The target is a nuclear transport factor 2 family protein from Bacteroidota, and the binder is a nanobody.

Target sequence: MRTLNNIFLKTGFIFCALLFISCNETKKEDSVMAEQEIPMLEAASQEYADLAQKTLELLSEFDLETWKEYLADDVEWYWPDGNSETRHTIKGKEELIMWWKNWKETTGGQMSFTNNTFLPIKVNKASNYYKLVGTGVLAYTDLTISLQDKSTSVRQHIVFMFDENKKISHALLYYDRTGIIELTNVVIGETE

Starting nanobody, numbered sequentially along the chain shown: QVQLQESGGGLVQPGGSLRLSCIASGRNLFIYKVGWFRQVPGKERTFVSGIYWFGDNTYYVNSVKGRFTISRDRAKNTVYLQMNSLKPEDTAVYYCAAALGEGDYRYWGQGTQVTVSS

Computed backbone of the complex, before any changes:
Amino acid sequence: MRTLNNIFLKTGFIFCALLFISCNETKKEDSVMAEQEIPMLEAASQEYADLAQKTLELLSEFDLETWKEYLADDVEWYWPDGNSETRHTIKGKEELIMWWKNWKETTGGQMSFTNNTFLPIKVNKASNYYKLVGTGVLAYTDLTISLQDKSTSVRQHIVFMFDENKKISHALLYYDRTGIIELTNVVIGETE
Amino acid sequence: QVQLQESGGGLVQPGGSLRLSCIASGRNLFIYKVGWFRQVPGKERTFVSGIYWFGDNTYYVNSVKGRFTISRDRAKNTVYLQMNSLKPEDTAVYYCAAALGEGDYRYWGQGTQVTVSS
Repeated sequence: MRTLNNIFLKTGFIFCALLFISCNETKKEDSVMAEQEIPMLEAASQEYADLAQKTLELLSEFDLETWKEYLADDVEWYWPDGNSETRHTIKGKEELIMWWKNWKETTGGQMSFTNNTFLPIKVNKASNYYKLVGTGVLAYTDLTISLQDKSTSVRQHIVFMFDENKKISHALLYYDRTGIIELTNVVIGETE
Repeated sequence: QVQLQESGGGLVQPGGSLRLSCIASGRNLFIYKVGWFRQVPGKERTFVSGIYWFGDNTYYVNSVKGRFTISRDRAKNTVYLQMNSLKPEDTAVYYCAAALGEGDYRYWGQGTQVTVSS
């Protein structure tokens, strides 16, 4: 029926499409389809989960000199402020180190990460929603912030992305800020 | 405690420019972000522009985007608002405000008057 081929075309053909049949068009065509359908996300090496865990341990110990060696020079760190246009973003390793040093010096704060889950992923295809590709870790932690004798805890999600040197290139933080805002206001000053 | 002092307001013709300054002082300053707000008599203060103390994120209300530029000099503990192409509707008292930690805007200056006369 349809056979235009040519030799031509059909044949199988070529047109396997038609291939509806063309046999198992078969294994070969199944193979081709499998190659064409690379999943958007897939699991990545446990090594990256271990890197993410180590990075959080170093931050909680405030060993910033060792911690910074796990970061790309042009690292981007995103806090859960506002929306995509207003969220706090620090670009650059040195600026990020200055932020944490200033936080520690002015608040005397401590933080810990417990009840942790690390899911290593590989993002194969960018989308309008998630534009980063490469290897990352979906981290889920209970973040506890302690200032002086007071503390607060919240469930935190962090998306870590890594560069080709296995350094963190991005960290996107998500958590409810309410308790941390209240705690910080009580501790570092208040004119009310 | 953080204390804020605005300066640079004044009278200007439409299309003119002004530069506001906000100087922060105090012990153990942990400034998270600084914002400019403005208030017309009889109305609530409204957000104009903001900047984080670390990082370079800046934010503008749509009515000033492209005309106003916020910047910061950490060495001088100062935030600036460059206001260009001023319009009569920009007439207001301008306040700077600071947020500490991941907190809300809690510290306010006394304000500086900006008047754009037609």

Every structure and every outcome described here was computed, not measured, and no laboratory binding data back them up.

The first mutant combined F30W and K33Y in CDR1, Y52W in CDR2 and G103N in CDR3, and it is predicted to destabilize the complex strongly. In the parent sequence, Phe30 of the binder packed against a helix of the target, touching Trp99, Asn102, Trp103, Thr106 and Thr107. Binder Tyr52 hydrogen-bonded to target Asp81 and to the backbone of Thr86, and also packed on Arg87 and His88. Lys33 and Gly103 made only light contacts. None of the four new side chains could be placed with confidence. The two tryptophans may simply have been too bulky for sites that were already filled, but the changes were not separated. The parent sequence was kept.

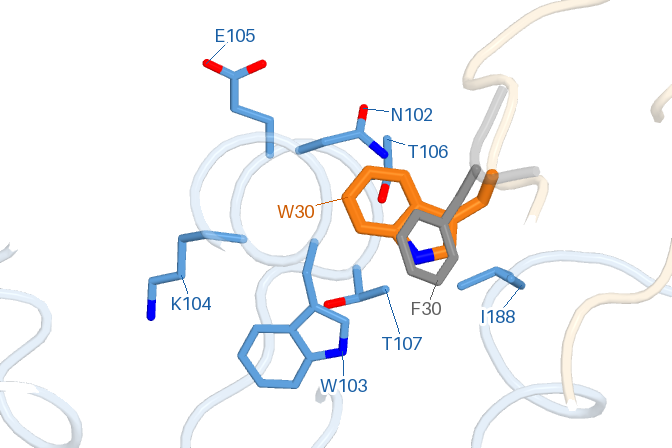
Close-up of F30W, with the variant laid onto the earlier design's pose and target residues Asn102, Trp103, Lys104, Glu105, Thr106, Thr107 and Ile188 drawn; the old side chain is gray, the new one orange and the target blue. Only one of the repeated predictions is pictured each time, with dashes for its possible hydrogen bonds; the text follows the consensus of the predictions, so the two can differ.

Next came N57Q in CDR2 with L100I, E102Y and G103F in CDR3, a mutant that is predicted to stabilize the complex. Gln57 kept the side-chain hydrogen bonds that Asn57 had made to the backbone of target Arg87 and Thr89, while its packing moved from Thr89 to His88. At position 102, Glu had hydrogen-bonded to target Tyr175 and, through its own backbone, to Arg177; Tyr102 instead packed on Ile181, a greasy helix residue that an aromatic ring should suit better than a charge. Ile100 touched the target only lightly, and Phe103 made no lasting contact. Some packing by Phe30 and Tyr32 was lost, so the contacts do not fully explain the gain, nor show which change earned it. This mutant became the parent sequence.

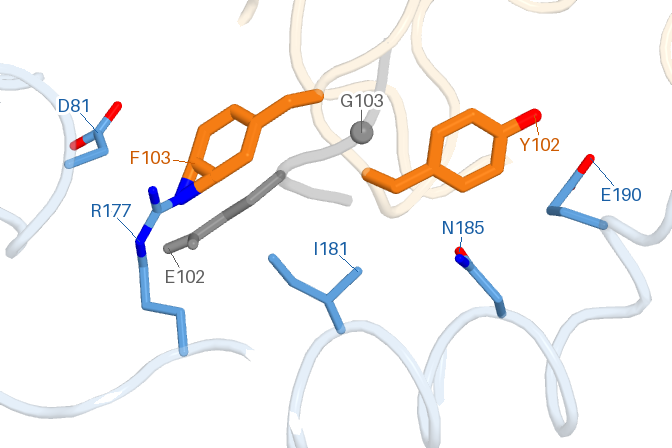
Close-up of E102Y and G103F, with the old binder laid onto the new pose and target residues Asp81, Arg177, Ile181, Asn185 and Glu190 drawn.

The following mutant paired G55V in CDR2 with Y102P in CDR3, and it is computed to be highly unfavorable. Gly55 had offered its backbone for a hydrogen bond to target Glu95, and Tyr102 had packed on Ile181. Neither Val55 nor Pro102 settled into a trustworthy position. Proline has no aromatic ring to lay against Ile181, which may be part of the cost, though the valine could be equally to blame. The parent sequence did not change.

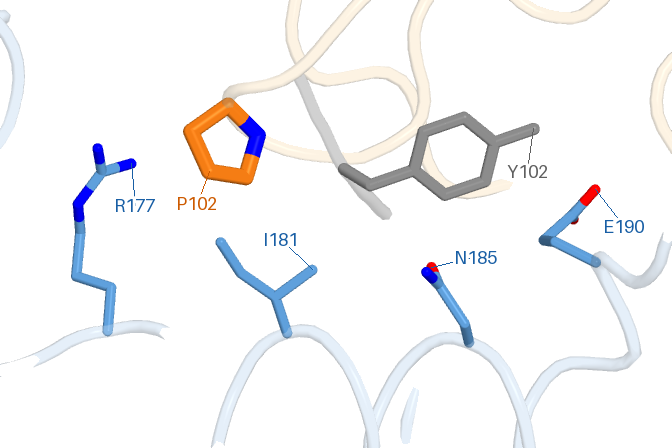
Close-up of Y102P, with the variant laid onto the earlier design's pose and target residues Arg177, Ile181, Asn185 and Glu190 drawn.

Y52W and F103W were then tried together, and the pair is predicted to destabilize the complex by a large margin. Here the binder shifted on the target. Tyr52 had packed on His88, whereas Trp52 lay against Glu95 and Met98 on the helix. Trp103 grazed His88, Gln57 lost its packing on that same histidine, and Phe30 picked up Thr106. The larger tryptophan side chains may have forced the move, but the contacts cannot say which one did. The mutant was set aside.

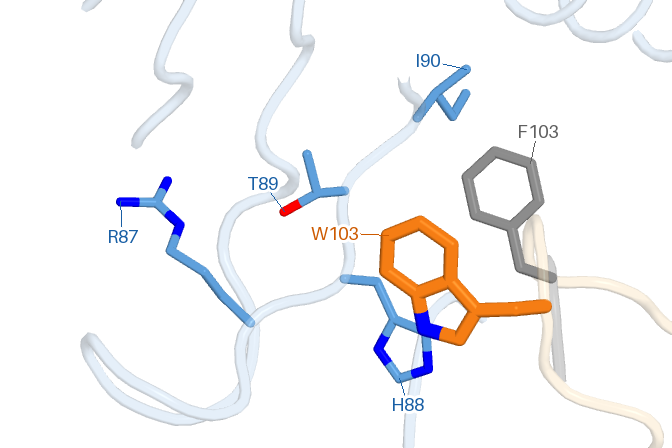
Close-up of F103W, with the old binder laid onto the new pose and target residues Arg87, His88, Thr89 and Ile90 drawn.

With Y59F in CDR2 and F103I in CDR3, the next mutant is computed to be favorable compared with its parent. Tyr59 had only brushed target Thr86; Phe59 packed on it. Phe103 had found no stable partner, while Ile103 packed on Asn185 of the target's C-terminal helix. Tyr52 also gained a side-chain hydrogen bond to the backbone of Thr86. A smaller side chain at 103 may sit more easily against that helix, although the two changes were not tested apart. This mutant became the new parent sequence.

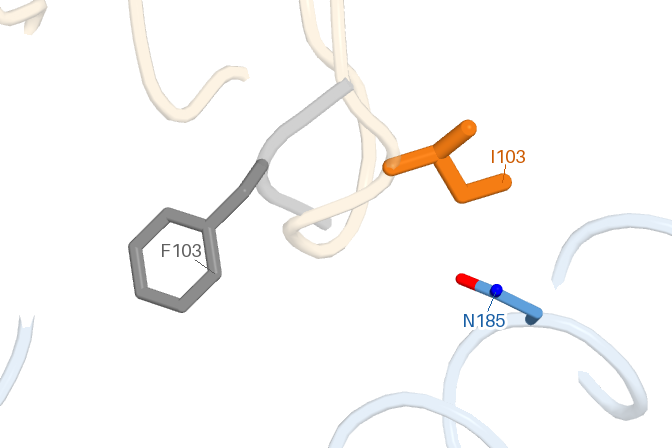
Close-up of F103I, with the old binder laid onto the new pose and target residue Asn185 drawn.

F30Y, F54L, Y102P and Y107F made up the next mutant, which is predicted to destabilize the complex severely. In the parent sequence, Phe30 now packed on target Trp99, Trp103, Thr107 and Thr184. Phe54 in CDR2 packed on Ile90, Met98, Trp99 and Asn102, and its backbone hydrogen-bonded to His88. Tyr102 covered Ile181 and Thr184, while Tyr107 had no lasting contact. All four replacements lacked a reliable placement. Leucine offers no aromatic face to Trp99, a plausible but unisolated cause. The parent sequence stood.

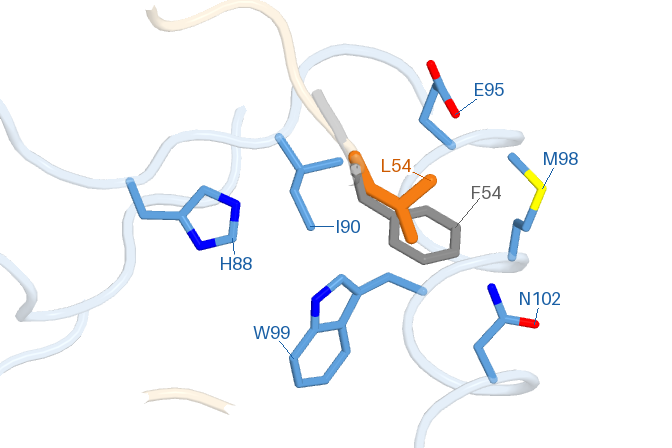
Close-up of F54L, with target residues His88, Ile90, Glu95, Met98, Trp99 and Asn102 drawn.

Another mutant carried F30Q, F54L, F59L and G101R, and it too is computed to be very unfavorable. It removed three phenylalanines: the two that packed around target Trp99, and Phe59, which covered Thr86. Gly101 had lightly touched Thr184, Asn185 and Ile188. The modelled positions of the new residues were not dependable. Gln30 would put a polar group among tryptophans, which probably hurts, but three other changes came with it. Nothing was carried forward.

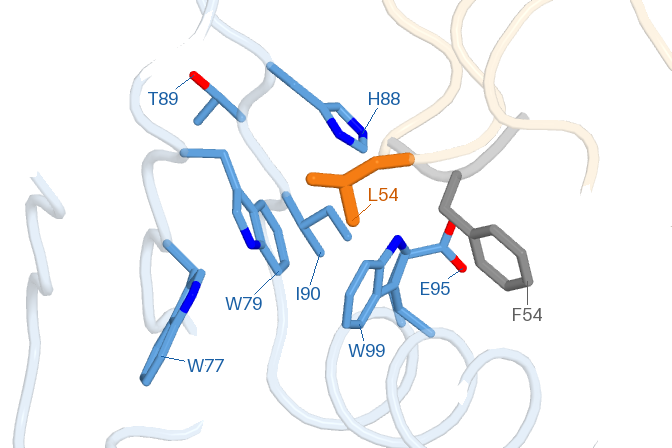
Close-up of F54L, with the variant laid onto the earlier design's pose and target residues Trp77, Trp79, His88, Thr89, Ile90, Glu95 and Trp99 drawn.

F30A, F54W, Y102F and Y107F followed, and this mutant is predicted to destabilize the complex strongly, even though its contacts could be read. Ala30 lost all of Phe30's packing and only grazed target Ile188. Trp54 kept the backbone hydrogen bond to His88 and most of the packing, exchanging Ile90 for Glu95. Phe102 still covered Ile181 and Thr184, and Phe107 gained packing on Glu190. The clearest loss is at position 30, where alanine is too small to replace a phenyl ring, though this remains an inference. The parent sequence was retained.

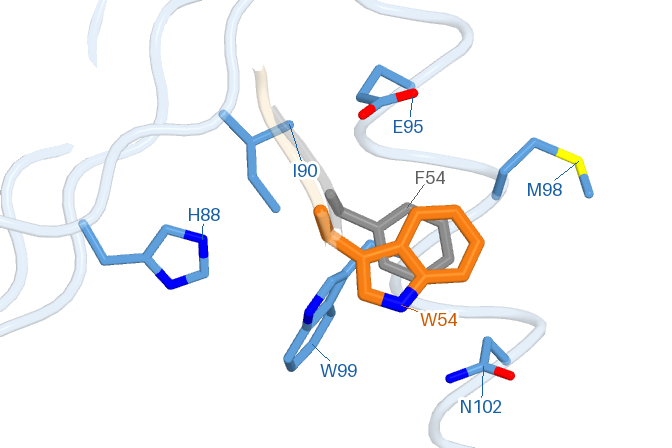
Close-up of F54W, with target residues His88, Ile90, Glu95, Met98, Trp99 and Asn102 drawn.

The mutant with Y52E and Y102Q is computed to be far less favorable than its parent. Tyr52 had hydrogen-bonded to target Asp81 and to the backbone of Thr86 while packing on His88; Tyr102 had covered Ile181 and Thr184. Neither replacement held a convincing position. Glu52 would bring a negative charge towards Asp81, also negative, so repulsion is a likely contributor. The parent sequence remained in place.

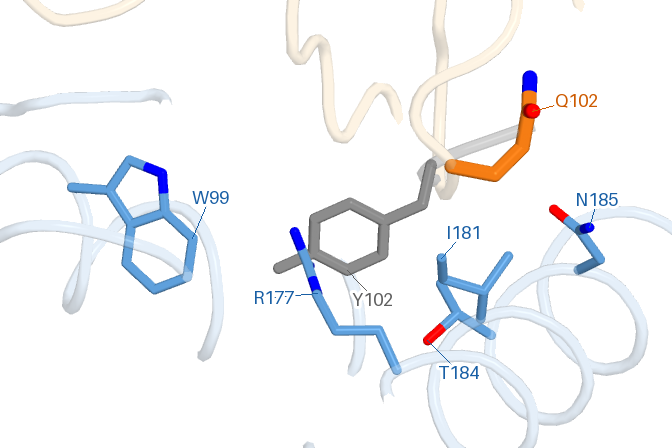
Close-up of Y102Q, with target residues Trp99, Arg177, Ile181, Thr184 and Asn185 drawn.

F30L and F54I were combined next, and together they are predicted to destabilize the complex greatly. Leu30 packed on target Asn102 and Thr106 but gave up Trp99, Trp103, Thr107 and Thr184. Ile54 kept the backbone hydrogen bond to His88 and the packing on Ile90, Met98 and Trp99, lost Asn102 and added Glu95. Both new side chains are hydrophobic, so greasiness alone seems insufficient here; the missing aromatic rings may matter. The parent sequence went on unaltered.

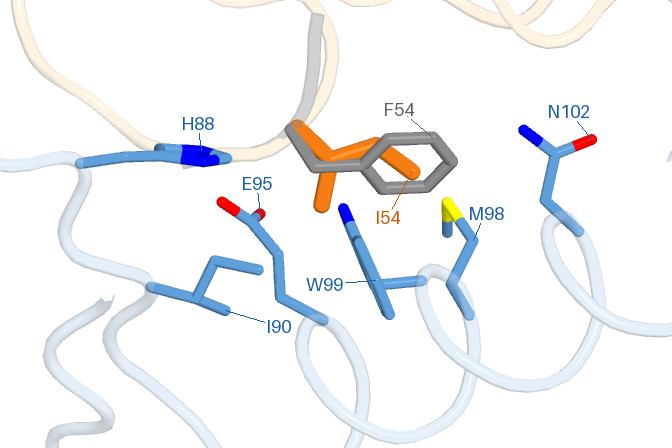
Close-up of F54I, with target residues His88, Ile90, Glu95, Met98, Trp99 and Asn102 drawn.

In the G55Y and Y102F mutant, the changes are computed to be strongly unfavorable as a pair. Phe102 kept its packing on target Ile181 and Thr184 and added a backbone hydrogen bond to Asn185. Tyr55 packed on Trp79, His88 and Ile90, but the backbone hydrogen bond from Gly55 to Glu95 was gone. Gln57 gained a hydrogen bond to the backbone of Thr86, whereas Tyr32 and Tyr52 both lost theirs to Asp81, and Phe30 lost Thr107. The bulk added at position 55 may have disturbed these neighbors. This mutant was not adopted.

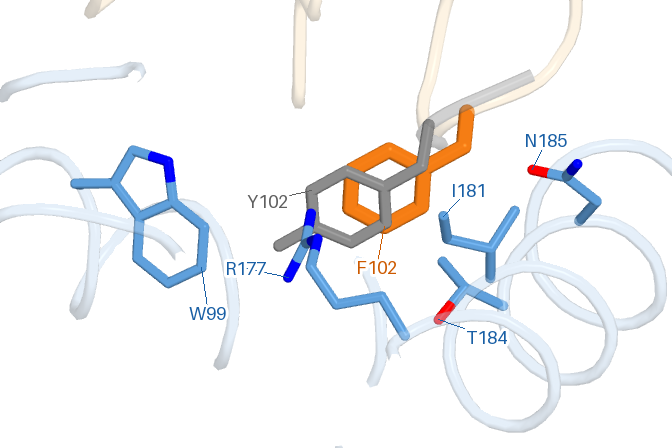
Close-up of Y102F, with target residues Trp99, Arg177, Ile181, Thr184 and Asn185 drawn.

F54Y, Q57L, F59H and I103T came together in a mutant predicted to destabilize the complex heavily. None of the four gave a believable position. In the parent sequence, Gln57 used its side chain to hydrogen-bond to the backbone of target Arg87 and Thr89, something a leucine side chain cannot do. That is one probable loss; how much the other three contributed is unknown. The parent sequence carried on.

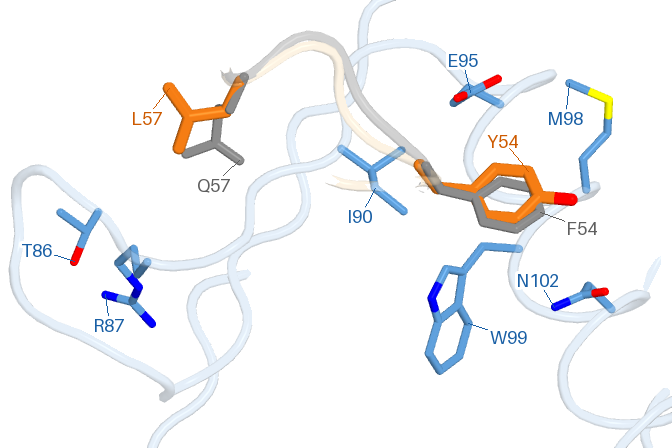
Close-up of F54Y and Q57L, with the variant laid onto the earlier design's pose and target residues Thr86, Arg87, Ile90, Glu95, Met98, Trp99 and Asn102 drawn.

With N28T, L29F, Q57K and F59Y, the mutant is computed to be markedly unfavorable. Asn28 and Leu29, in CDR1, had made only light contacts, with target Thr106 in common. Gln57 and Phe59 were the better-anchored pair, at Arg87, His88 and Thr89 and at Thr86 respectively. The new residues had no dependable placement, so the contacts offer no explanation. The parent sequence was unchanged.

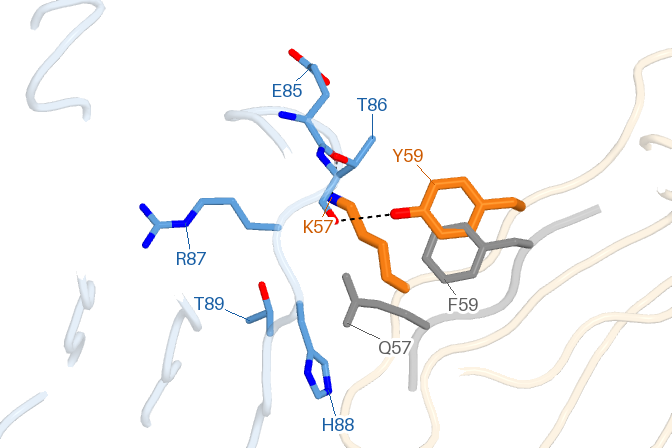
Close-up of Q57K and F59Y, with target residues Glu85, Thr86, Arg87, His88 and Thr89 drawn.

N28T, Y32W, G101E and Y102G formed another mutant, and it is predicted to destabilize the complex strongly. Some contacts were new: Glu101 formed a salt bridge with target Arg177, Trp32 packed on Asp81 and hydrogen-bonded to His88, Arg27 hydrogen-bonded to Thr191, and Leu29 engaged Asn102. Against that, Phe30 lost Trp99, Trp103 and Thr107, and Gly102 only skimmed Arg177 and Ile181. Thr28 had no stable contact. Lost aromatic packing may have outweighed the added charge pair. The parent sequence was kept.

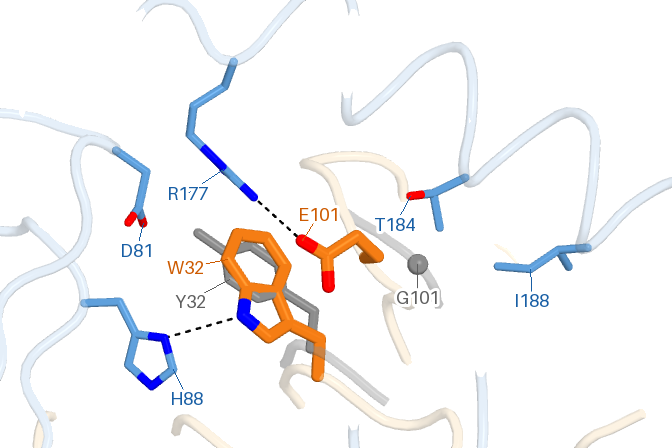
Close-up of Y32W and G101E, with target residues Asp81, His88, Arg177, Thr184 and Ile188 drawn.

N28Q, F30L, Y52T and F59S were also tried as a set, which is computed to be very unfavorable. The parent sequence had aromatic rings at 30, 52 and 59, and this mutant removed all three. No replacement was positioned with confidence. Losing so much aromatic surface is a reasonable explanation, but the set cannot assign the damage to any one site. The parent sequence again stood.

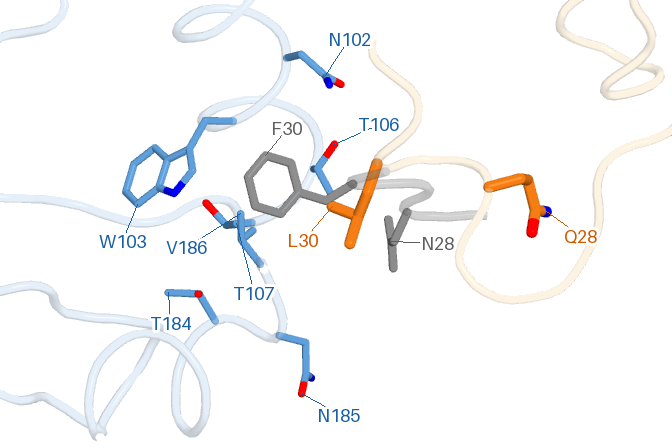
Close-up of F30L and N28Q, with target residues Asn102, Trp103, Thr106, Thr107, Thr184, Asn185 and Val186 drawn.

The best design overall was therefore the mutant that added Y59F and F103I to N57Q, L100I and E102Y. It is predicted to bind better than the starting nanobody.

Final nanobody: QVQLQESGGGLVQPGGSLRLSCIASGRNLFIYKVGWFRQVPGKERTFVSGIYWFGDQTFYVNSVKGRFTISRDRAKNTVYLQMNSLKPEDTAVYYCAAAIGYIDYRYWGQGTQVTVSS

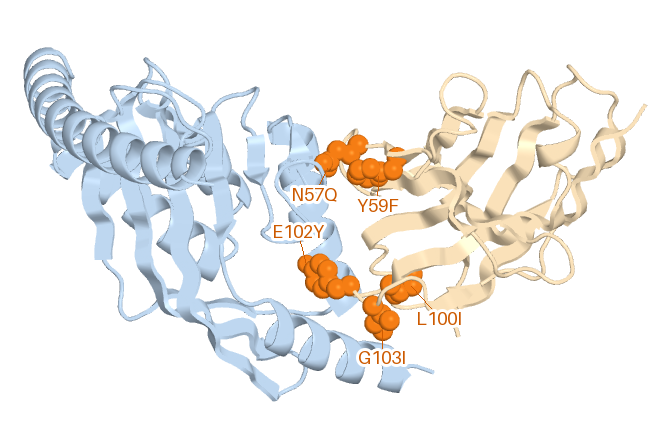
The whole final complex, with the target in pale blue, the binder in pale orange and the side chains that differ from the start shown as orange spheres.

The predictions favor a binder that presents aromatic rings to this target. Phe30 and Phe54 carry the center, packing around Trp99 on the target's helix. Every replacement tried at either position, aromatic or not, came in an unfavorable mutant, though always with other changes. Tyr52 suits its place by combining a ring against His88 with hydrogen bonds to Asp81 and the Thr86 backbone; Trp, Glu and Thr there all came in losing sets. Position 55 is best left as glycine, whose backbone reaches Glu95, where Arg72 and Arg74 also form salt bridges. Position 57 wants a side chain that can hydrogen-bond to the target's backbone, as Asn and Gln both did, and Phe is the favored choice at 59. In CDR3, Tyr102 goes with packing on Ile181 and Thr184, and Ile103 with packing on Asn185. What to avoid is a negative charge facing Asp81, bulk at position 55, and small or polar replacements for the central phenylalanines. Since nearly all of these changes were tested in groups, each lesson is a lead to test singly, not a settled rule.